# Design review: a nanobody against an HTH asnC-type domain-containing protein

The starting design is a nanobody (VHH) that sits across two helices and the neighboring loops of an HTH asnC-type domain-containing protein. All structures and outcomes here are predicted, not measured.

Target sequence: MGLSEAAVRQRVQKLLDQGVMQIVAVTDPLTVGFRRQAMVGINVEGDLDPVADALTAMAECEYVVMTAGSFDLMVEIVCEDDDHLLDVINKRIRTLPGVRSTESFVYLKLKKQTYMWGTR

Starting nanobody: QVQLVESGGGLVQAGGSLRLSCAASGFTSPIDVMAWYRQAPGKEREWVAAIFTSGGTIKYADSVKGRFTISRDNAKNTVYLQMNSLKPEDTAVYYCYVLSDGIYWGQGTQVTVSA

Backbone model:
């Protein structure tokens, strides 16, 4: 005994309409050609905001965070391969006016990632 | 094609002034940063002054604050570096830098400050 396709579709649509459910597409970076991820800690001379704004404009930057600690900014980058990663860090991030130093933390294995930041 | 044309370099006595200009043309993507870098013999290229076009914010390296002024002419898409109170330590090749869909460098203009 089972539900018809139409009944299933109607039940799914009702949950979506009520805000009980959300359908999202999540891709594995390795499957879609992104083979390298890294967190980059950045120290900046003076005002952070202009440097942070320039980083947010870069397609490779997944998020940009102003921090209190050993680094002024932390950015997560996603790249196709090691050559792309090297280019982004050495040629683009390190050459931004005001960047004093960077430290890179290349991801080896992602153990957990959540997409529900703002929920309790 | 993208072009960056620098001018205004030369030889000047310590305490003197120079004004560099860089005319940018051929960009089809938004320009995010316009800046000046310099490279002294035997040293790595270092940033000097920058305009971040989003928000119009200006930054200076500590070594040039109060002596150098960066400005731009939006109508001409040109960035300037007014260099005052020049020191022998300011001797370098000065490069125009533009960040847009990639990084673009000018050919450089020599600034020499004699003691």
């Amino acid at each position: 005994m089972g539900l018809s396709e139409a009944a299933v579709r109607q039940r799914v649509q009702k949950l979506l309409d009520q805000g009980v459910m959300q359908i999202v597409a999540v891709t594995d970076p390795l499957t879609v050609g992104f083979r390298r991820q890294a967190m980059v800690g950045i120290n900046v001379e003076g005002d952070l905001d202009p440097v942070a704004d320039a980083l947010t404009a870069m397609a490779e930057c997944e998020y940009v965070v102003m921090t209190a600690g050993s680094f002024d900014l932390m950015v997560e980058i996603v790249c196709e391969d090691d050559d792309h990663l090297l280019d982004v860090i050495n040629k683009r991030i390190r050459t931004l006016p005001g960047v004093r130093s960077t430290e890179s933390f290349v991801y080896l294995k992602l153990k957990k990632q959540t997409y529900m930041w703002g929920t309790r | 094609q993208v072009q960056l044309v620098e001018s205004g370099g030369g030889l000047v006595q310590a305490g003197g002034s120079l004004r560099l200009s860089c005319a940018a043309s051929g960009f089809t993507s938004p320009i995010d940063v316009m800046a000046w870098y310099r490279q002294a013999p035997g040293k790595e290229r270092e940033w000097v002054a920058a305009i971040f076009t989003s928000g119009g914010t200006i930054k200076y390296a500590d070594s040039v604050k109060g002596r150098f002024t960066i400005s731009r002419d939006n109508a001409k898409n040109t960035v300037y570096l007014q260099m005052n109170s020049l020191k022998p330590e300011d001797t370098a090749v000065y490069y125009c830098y533009v960040l847009s869909d990639g990084i673009y460098w000018g050919q450089g203009t020599q600034v020499t400050v004699s003691a």

Numbering runs sequentially along each chain, not by an antibody scheme. The binder's Val33, Tyr37, Trp47, Ala50, Phe52 and Tyr97 surround target Pro97. Its CDR2 also covers the helix carrying target Pro50, Val51 and Ala54, while CDR3 reaches target Arg92. Each variant is made from the best design so far and compared with it.

## 1. Ile103Arg

Ile103, in the binder's CDR3, rests against target Arg92. The Ile103Arg variant is probably the weaker binder. It has no reliable modeled position on the target, perhaps because it brings a long, positive side chain toward target Lys91 and Arg92.

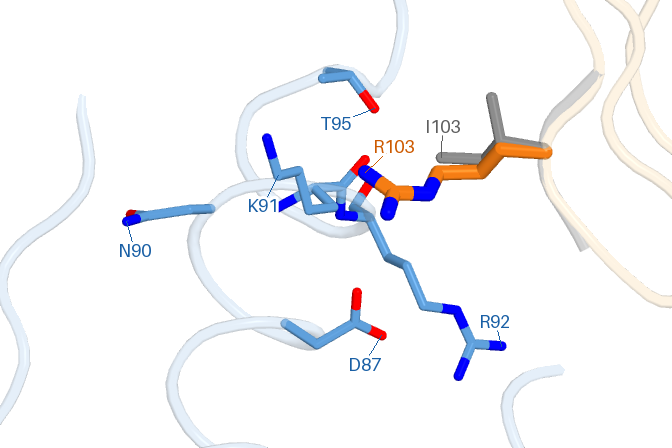
Ile103Arg overlaid on the earlier pose near target Lys91, Arg92 and Thr95, with the old side chain gray, the new one orange and target residues blue. Throughout, dashed lines are the polar contacts of just the one model drawn; a bond that most other predictions lack is treated as absent in the text.

## 2. Val33Phe/Ile103Leu

Val33 in CDR1 touches target Pro97, and Ile103 touches target Arg92. Together, the substitutions may render the binder less potent. No convincing complex emerges. Phenylalanine could crowd the proline, but either change may be responsible.

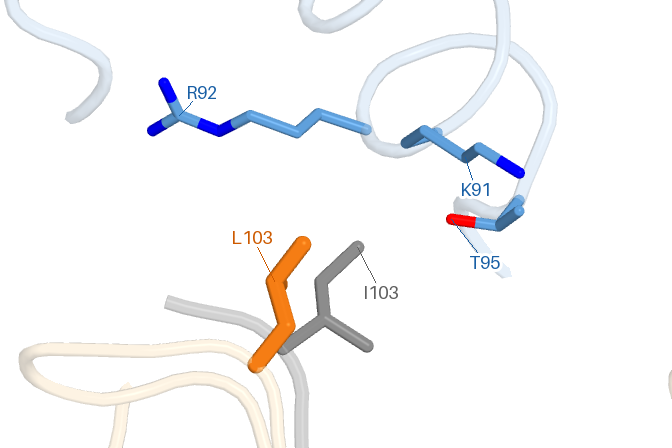
Ile103Leu overlaid on the earlier pose, with target Lys91, Arg92 and Thr95.

## 3. Thr57Val/Tyr97Gln

Thr57 in CDR2 meets target Pro50, while Tyr97 in CDR3 lies against target Pro97. This pair is predicted to hurt binding. The binder's placement becomes uncertain, possibly through loss of the aromatic ring, although the two effects cannot be separated here.

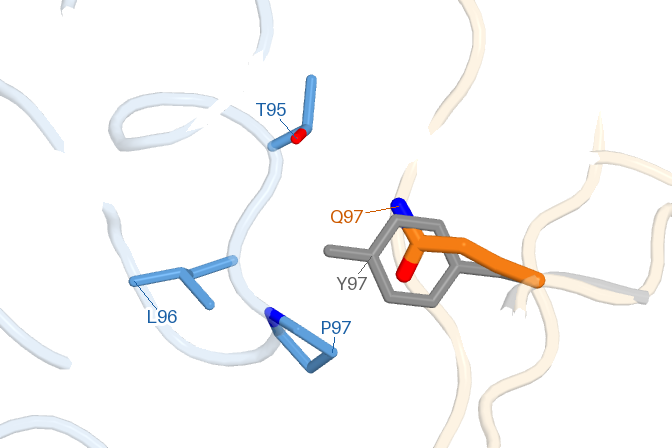
Tyr97Gln overlaid on the earlier pose, with target Thr95, Leu96 and Pro97.

## 4. Ala50Leu

The methyl group of Ala50 in CDR2 contacts target Pro97. Once Ala50Leu is introduced, the binder is expected to become weaker. The model cannot place it with confidence, suggesting that the proline leaves little room for a larger side chain.

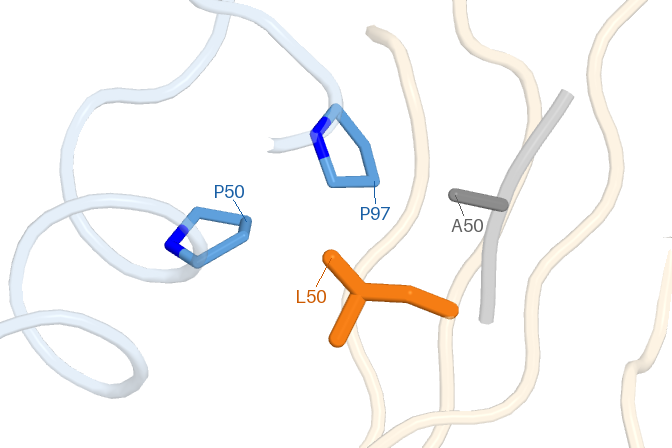
Ala50Leu with target Pro50 and Pro97.

## 5. Ile103Val

This substitution removes one carbon from the side chain touching target Arg92. The predicted verdict is a greatly improved binder, and Val103 is carried forward.

Valine keeps the Arg92 contact. Binder Leu99 now reaches target Met58 and binder Trp105 reaches target Thr95, while binder Lys59 leaves target Pro50. The shorter side chain may let CDR3 settle closer.

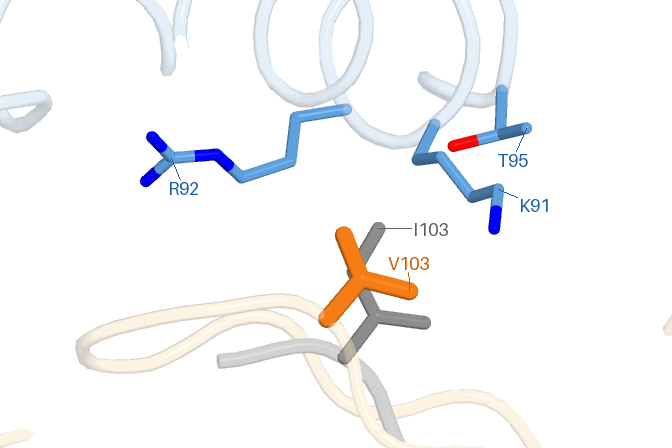
Ile103Val with target Lys91, Arg92 and Thr95.

## 6. Tyr97Ile

In the best design so far, binder Tyr97 touches both Thr95 and Pro97 of the target. Modeling suggests that Tyr97Ile loosens binding greatly. No dependable arrangement is found, and a branched aliphatic group probably cannot replace the long phenolic side chain.

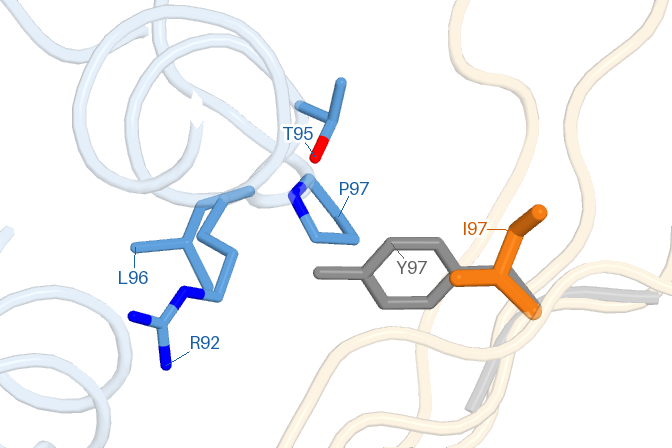
Tyr97Ile overlaid on the earlier pose, with target Arg92, Thr95 and Pro97.

## 7. Tyr97Ile/Gly102Ala

The same replacement beside target Thr95 and Pro97 is paired with one at CDR3 Gly102, which only grazes target Arg92. This variant is probably a much weaker binder. Its position is again unresolved. Tyr97Ile alone is enough for such a loss, and alanine offers no evident rescue.

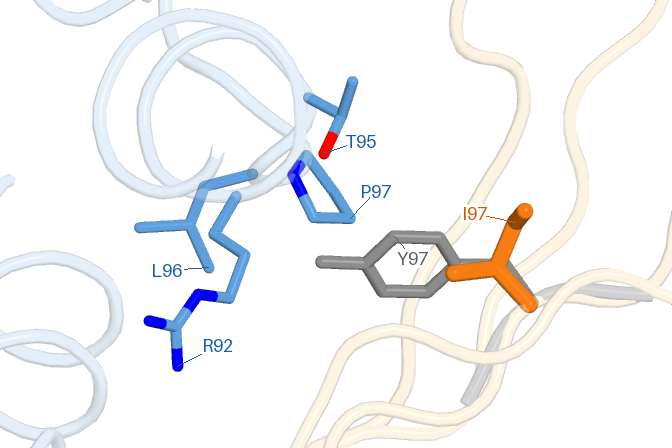
Tyr97Ile from the double variant, overlaid on the earlier pose, with target Arg92, Thr95 and Pro97.

## 8. Tyr97Phe

Here the ring touching target Thr95 and Pro97 stays, and only its hydroxyl goes. The change may render the binder far less potent. The complex cannot be modeled reliably. The hydroxyl evidently matters, though the tyrosine's nonpolar contacts in this design do not explain why.

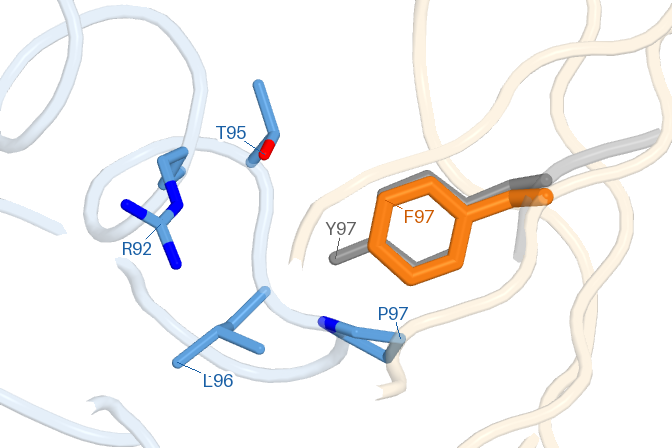
Tyr97Phe with target Arg92, Thr95 and Pro97.

## 9. Val33Trp

Val33 is a compact CDR1 neighbor of target Pro97. Replacing it with tryptophan is predicted to hurt binding badly. The binder finds no settled position, probably because the indole is too bulky. That reading also fits the earlier variant containing Phe33.

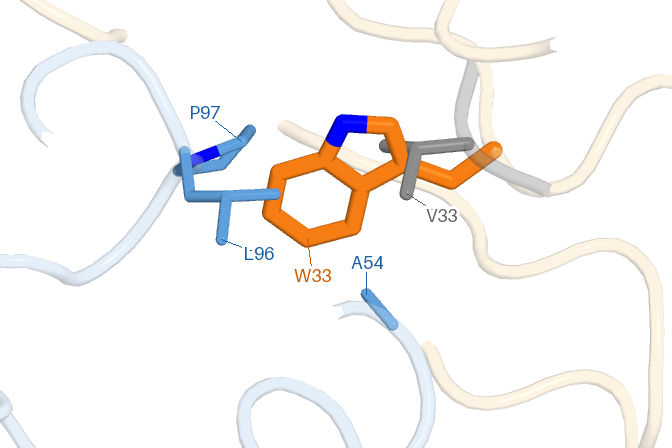
Val33Trp overlaid on the earlier pose, with target Ala54, Leu96 and Pro97.

## 10. Phe52Tyr

Phe52 in CDR2 covers target Pro50, Val51, Ala54 and Pro97. With tyrosine there, the binder is expected to become much weaker.

The ring keeps those contacts and adds a hydrogen bond to the target's Pro97 backbone, while binder Leu99 loses target Met58. These changes do not readily explain so large a drop. Burying a hydroxyl in this nonpolar patch may cost more than the bond returns.

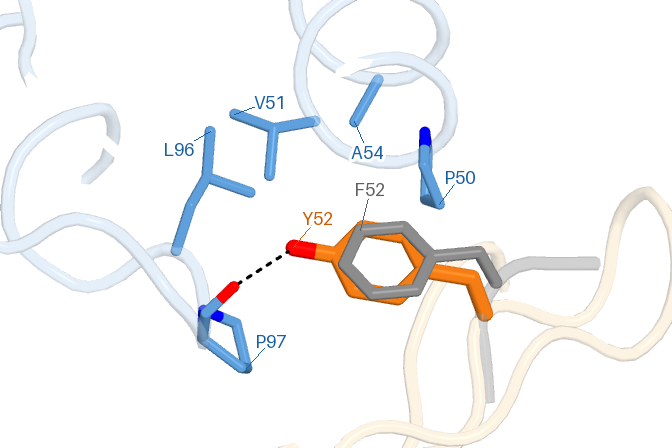
Phe52Tyr with target Pro50, Val51, Ala54 and Pro97.

## 11. Tyr97Gln

Glutamine is now the sole substitution, replacing the tyrosine against target Thr95 and Pro97. The computed verdict is a severely impaired binder. No trustworthy complex forms in the model. Taken with isoleucine and phenylalanine, this suggests that the site needs both ring and hydroxyl.

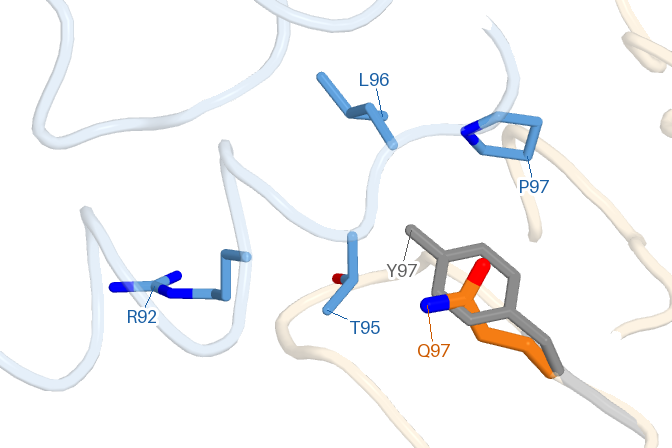
Tyr97Gln overlaid on the earlier pose, with target Arg92, Thr95 and Pro97.

## 12. Asp32Arg/Gly102Ala

Asp32 in CDR1 just brushes target Ala57, as binder Gly102 does target Arg92. The modeled complex suggests that the pair leaves binding about the same, and neither substitution is kept.

Arg32 makes fuller contact with Ala57, Ala102 stays marginal, and binder Leu99 loses target Met58. These peripheral positions seem tolerant, though opposing effects could cancel.

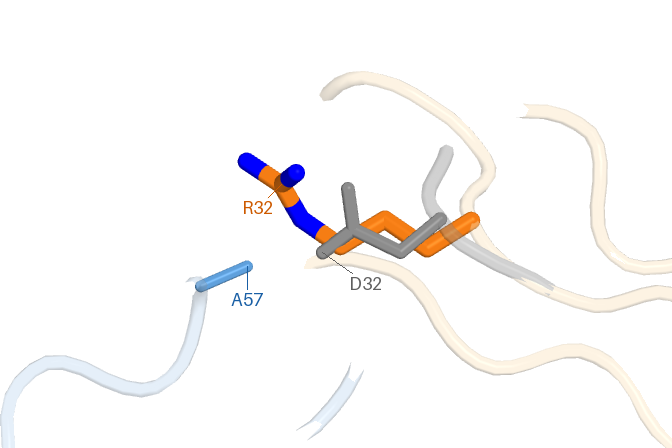
Asp32Arg with target Ala57.

## 13. Val103Leu

Binder Val103 sits against target Arg92. The leucine variant is probably the weaker binder.

Leu103 contacts target Lys91 and Thr95 instead. Binder Tyr97 gains hydrogen bonds to Thr95 and binder Lys59 regains target Pro50, but the Leu99 and Trp105 contacts that arrived with valine disappear. As with isoleucine, the extra bulk may keep CDR3 from seating well.

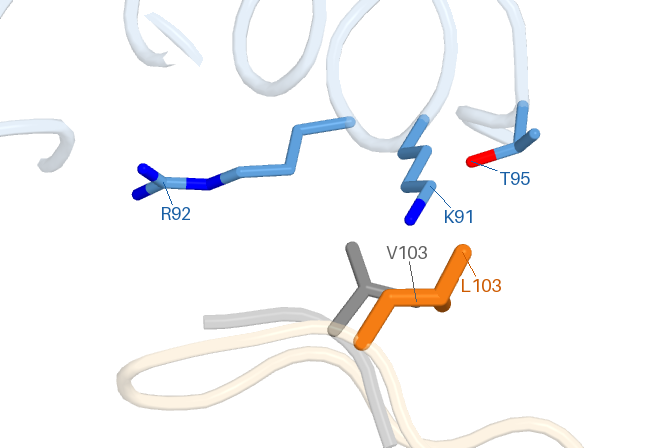
Val103Leu with target Lys91, Arg92 and Thr95.

## 14. Asp32Leu/Gly55Ser

Asp32 skims target Ala57, and Gly55 in CDR2 has no consistent partner. The pair may render the binder more potent, and both substitutions are carried forward.

Leu32 lies against Ala57, while Ser55 still lacks a steady contact. Binder Tyr97 gains a hydrogen bond to the target's Thr95 backbone, and binder Leu99 moves from target Met58 to Leu96. Binder Phe52 loses target Pro97, and binder Asp62 no longer sits near the like-charged target Glu45. A nonpolar partner for Ala57 and less repulsion could both help, but neither substitution is isolated.

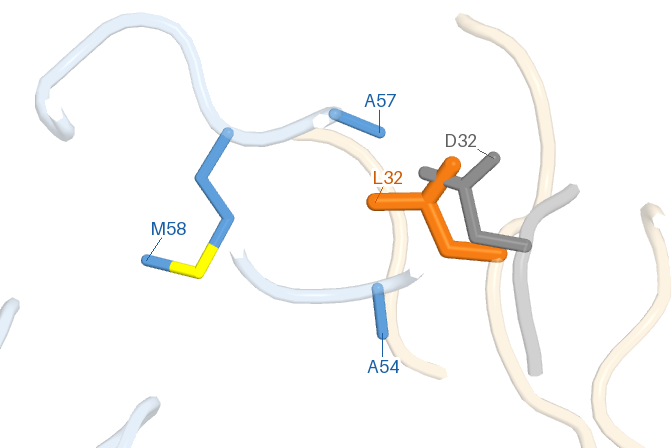
Asp32Leu with target Ala54, Ala57 and Met58.

## 15. Ser54Ile/Leu99Asn

Ser54 in CDR2 lightly touches target Asp53, and Leu99 in CDR3 lies against target Arg92 and Leu96. The pair is predicted to help binding and joins the best design so far.

Ile54 rests on Asp53, and Asn99 hydrogen-bonds to both the backbone and side chain of Arg92. The backbone of binder Ser100 also bonds to Arg92, and binder Phe52 recovers target Pro97. Polar partners plausibly suit the arginine better than leucine does, though Ile54 may share the credit.

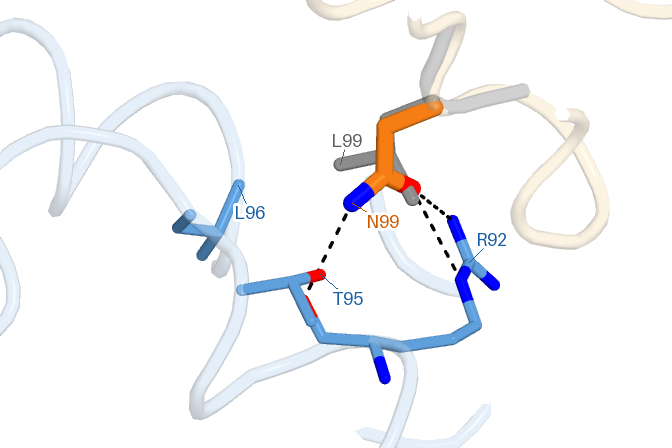
Leu99Asn with target Arg92, Thr95 and Leu96.

## 16. Thr57Val/Tyr97Leu

Binder Thr57 touches target Pro50. Binder Tyr97 now lies against target Thr95 and hydrogen-bonds to its backbone and side chain. With both replaced, the binder is expected to become weaker.

Val57 and Leu97 keep the nonpolar contacts, but the Thr95 hydrogen bonds from binder positions 97 and 37 vanish. Binder Trp47 loses target Gly98, and binder Ile54 loses target Asp53. New contacts from binder Asn99 to Thr95 and binder Leu32 to target Met58 apparently cannot compensate. Earlier variants make the missing tyrosine the likelier cause.

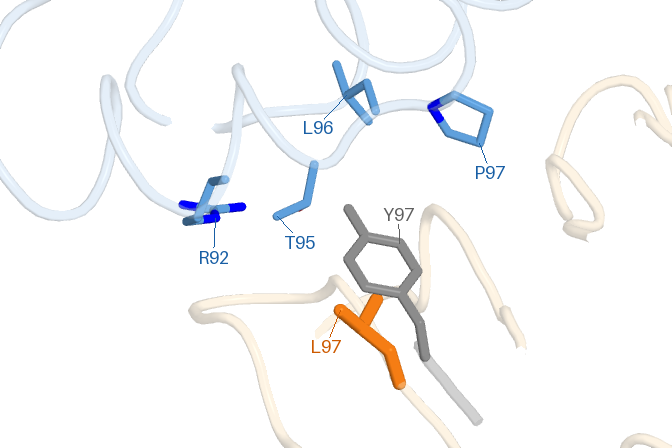
Tyr97Leu with target Arg92, Thr95 and Pro97.

## 17. Thr57Glu/Gly102Ser

Binder Thr57 contacts target Pro50, and binder Gly102 lies at the fringe of target Arg92. The predicted verdict is an impaired binder.

Glu57 keeps the Pro50 contact but brings a negative charge close to target Asp47. Ser102 only grazes target Asp87 and Arg92, and binder Ile54 loses target Asp53. Repulsion is a plausible cause, although serine may contribute.

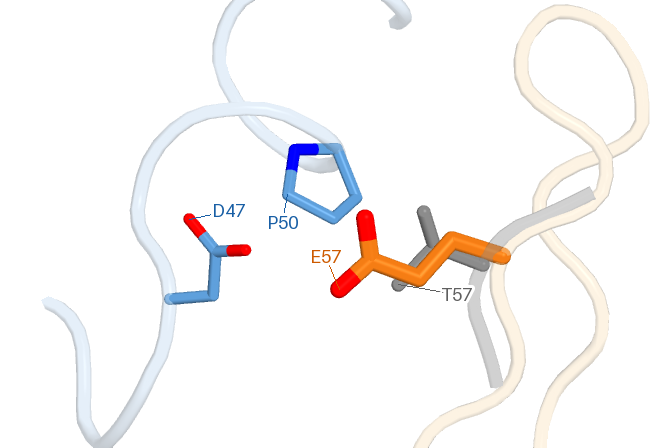
Thr57Glu with target Asp47 and Pro50.

## 18. Asp101Thr/Val103Gln

In CDR3, Asp101 makes glancing contact with target Arg92, and Val103 rests against target Lys91 and Arg92. Modeling suggests that the pair loosens binding greatly.

The Thr101 backbone hydrogen-bonds to Arg92. Gln103 bonds to the Lys91 backbone and target Thr95, which binder Trp105 also touches. However, position 103 leaves Arg92, binder Asn99 loses its bond to that residue's backbone, and binder Ile54 loses target Asp53. A longer side chain at 103 may again disturb CDR3, and removing a negative charge near the arginine could also matter.

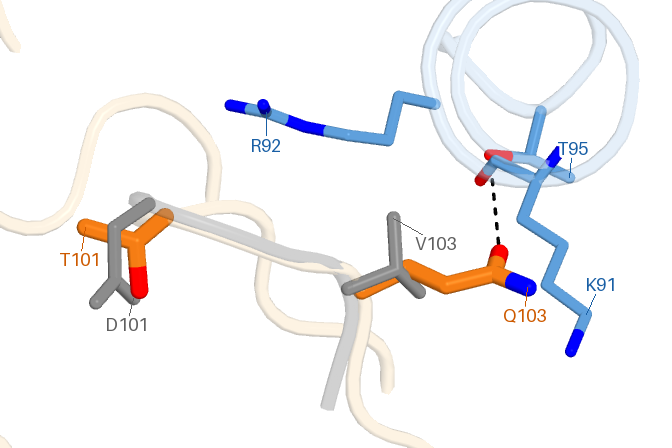
Val103Gln and Asp101Thr with target Lys91, Arg92 and Thr95.

## The final design

The best design overall is variant 15, which carries Asp32Leu/Ser54Ile/Gly55Ser/Leu99Asn/Ile103Val. It is predicted to bind far better than the starting design, with a confidently modeled interface.

Final nanobody: QVQLVESGGGLVQAGGSLRLSCAASGFTSPILVMAWYRQAPGKEREWVAAIFTISGTIKYADSVKGRFTISRDNAKNTVYLQMNSLKPEDTAVYYCYVNSDGVYWGQGTQVTVSA

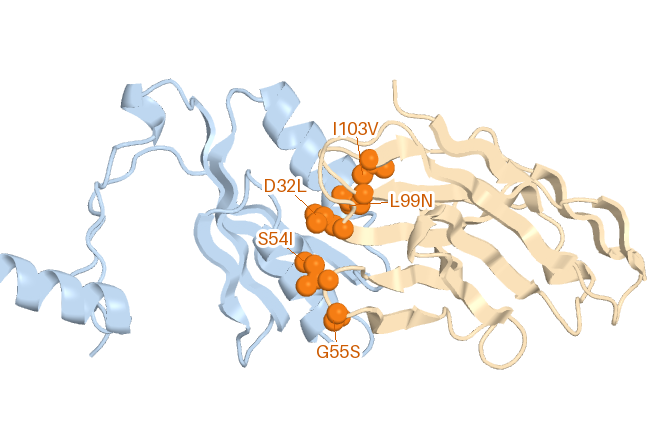
The whole final complex, with the target pale blue, the binder pale orange and the side chains that differ from the start as orange spheres.

## What this target wants

The predictions favor a close, nonpolar fit around target Pro97, with small side chains at binder positions 33 and 50, Trp47 alongside, and Phe52 extending onto the neighboring helix. At target Thr95 they favor binder Tyr97, with both ring and hydroxyl, supported by a hydrogen bond from Tyr37. Binder Lys59 bonds to the backbone of target Glu45 and Asp47, though it is never varied.

Beside target Lys91 and Arg92, compact Val103 gives the clearest predicted gain. Polar Asn99 at target Arg92, and nonpolar Leu32 and Ile54 at target Ala57 and Asp53, are favored only as members of paired substitutions.

The predictions argue against bulk at binder positions 33, 50 and 103, a hydroxyl on Phe52, replacing Tyr97, and probably a negative charge near target Asp47. An added hydrogen bond is not enough on its own, as several variants gain one and are still predicted to bind more weakly.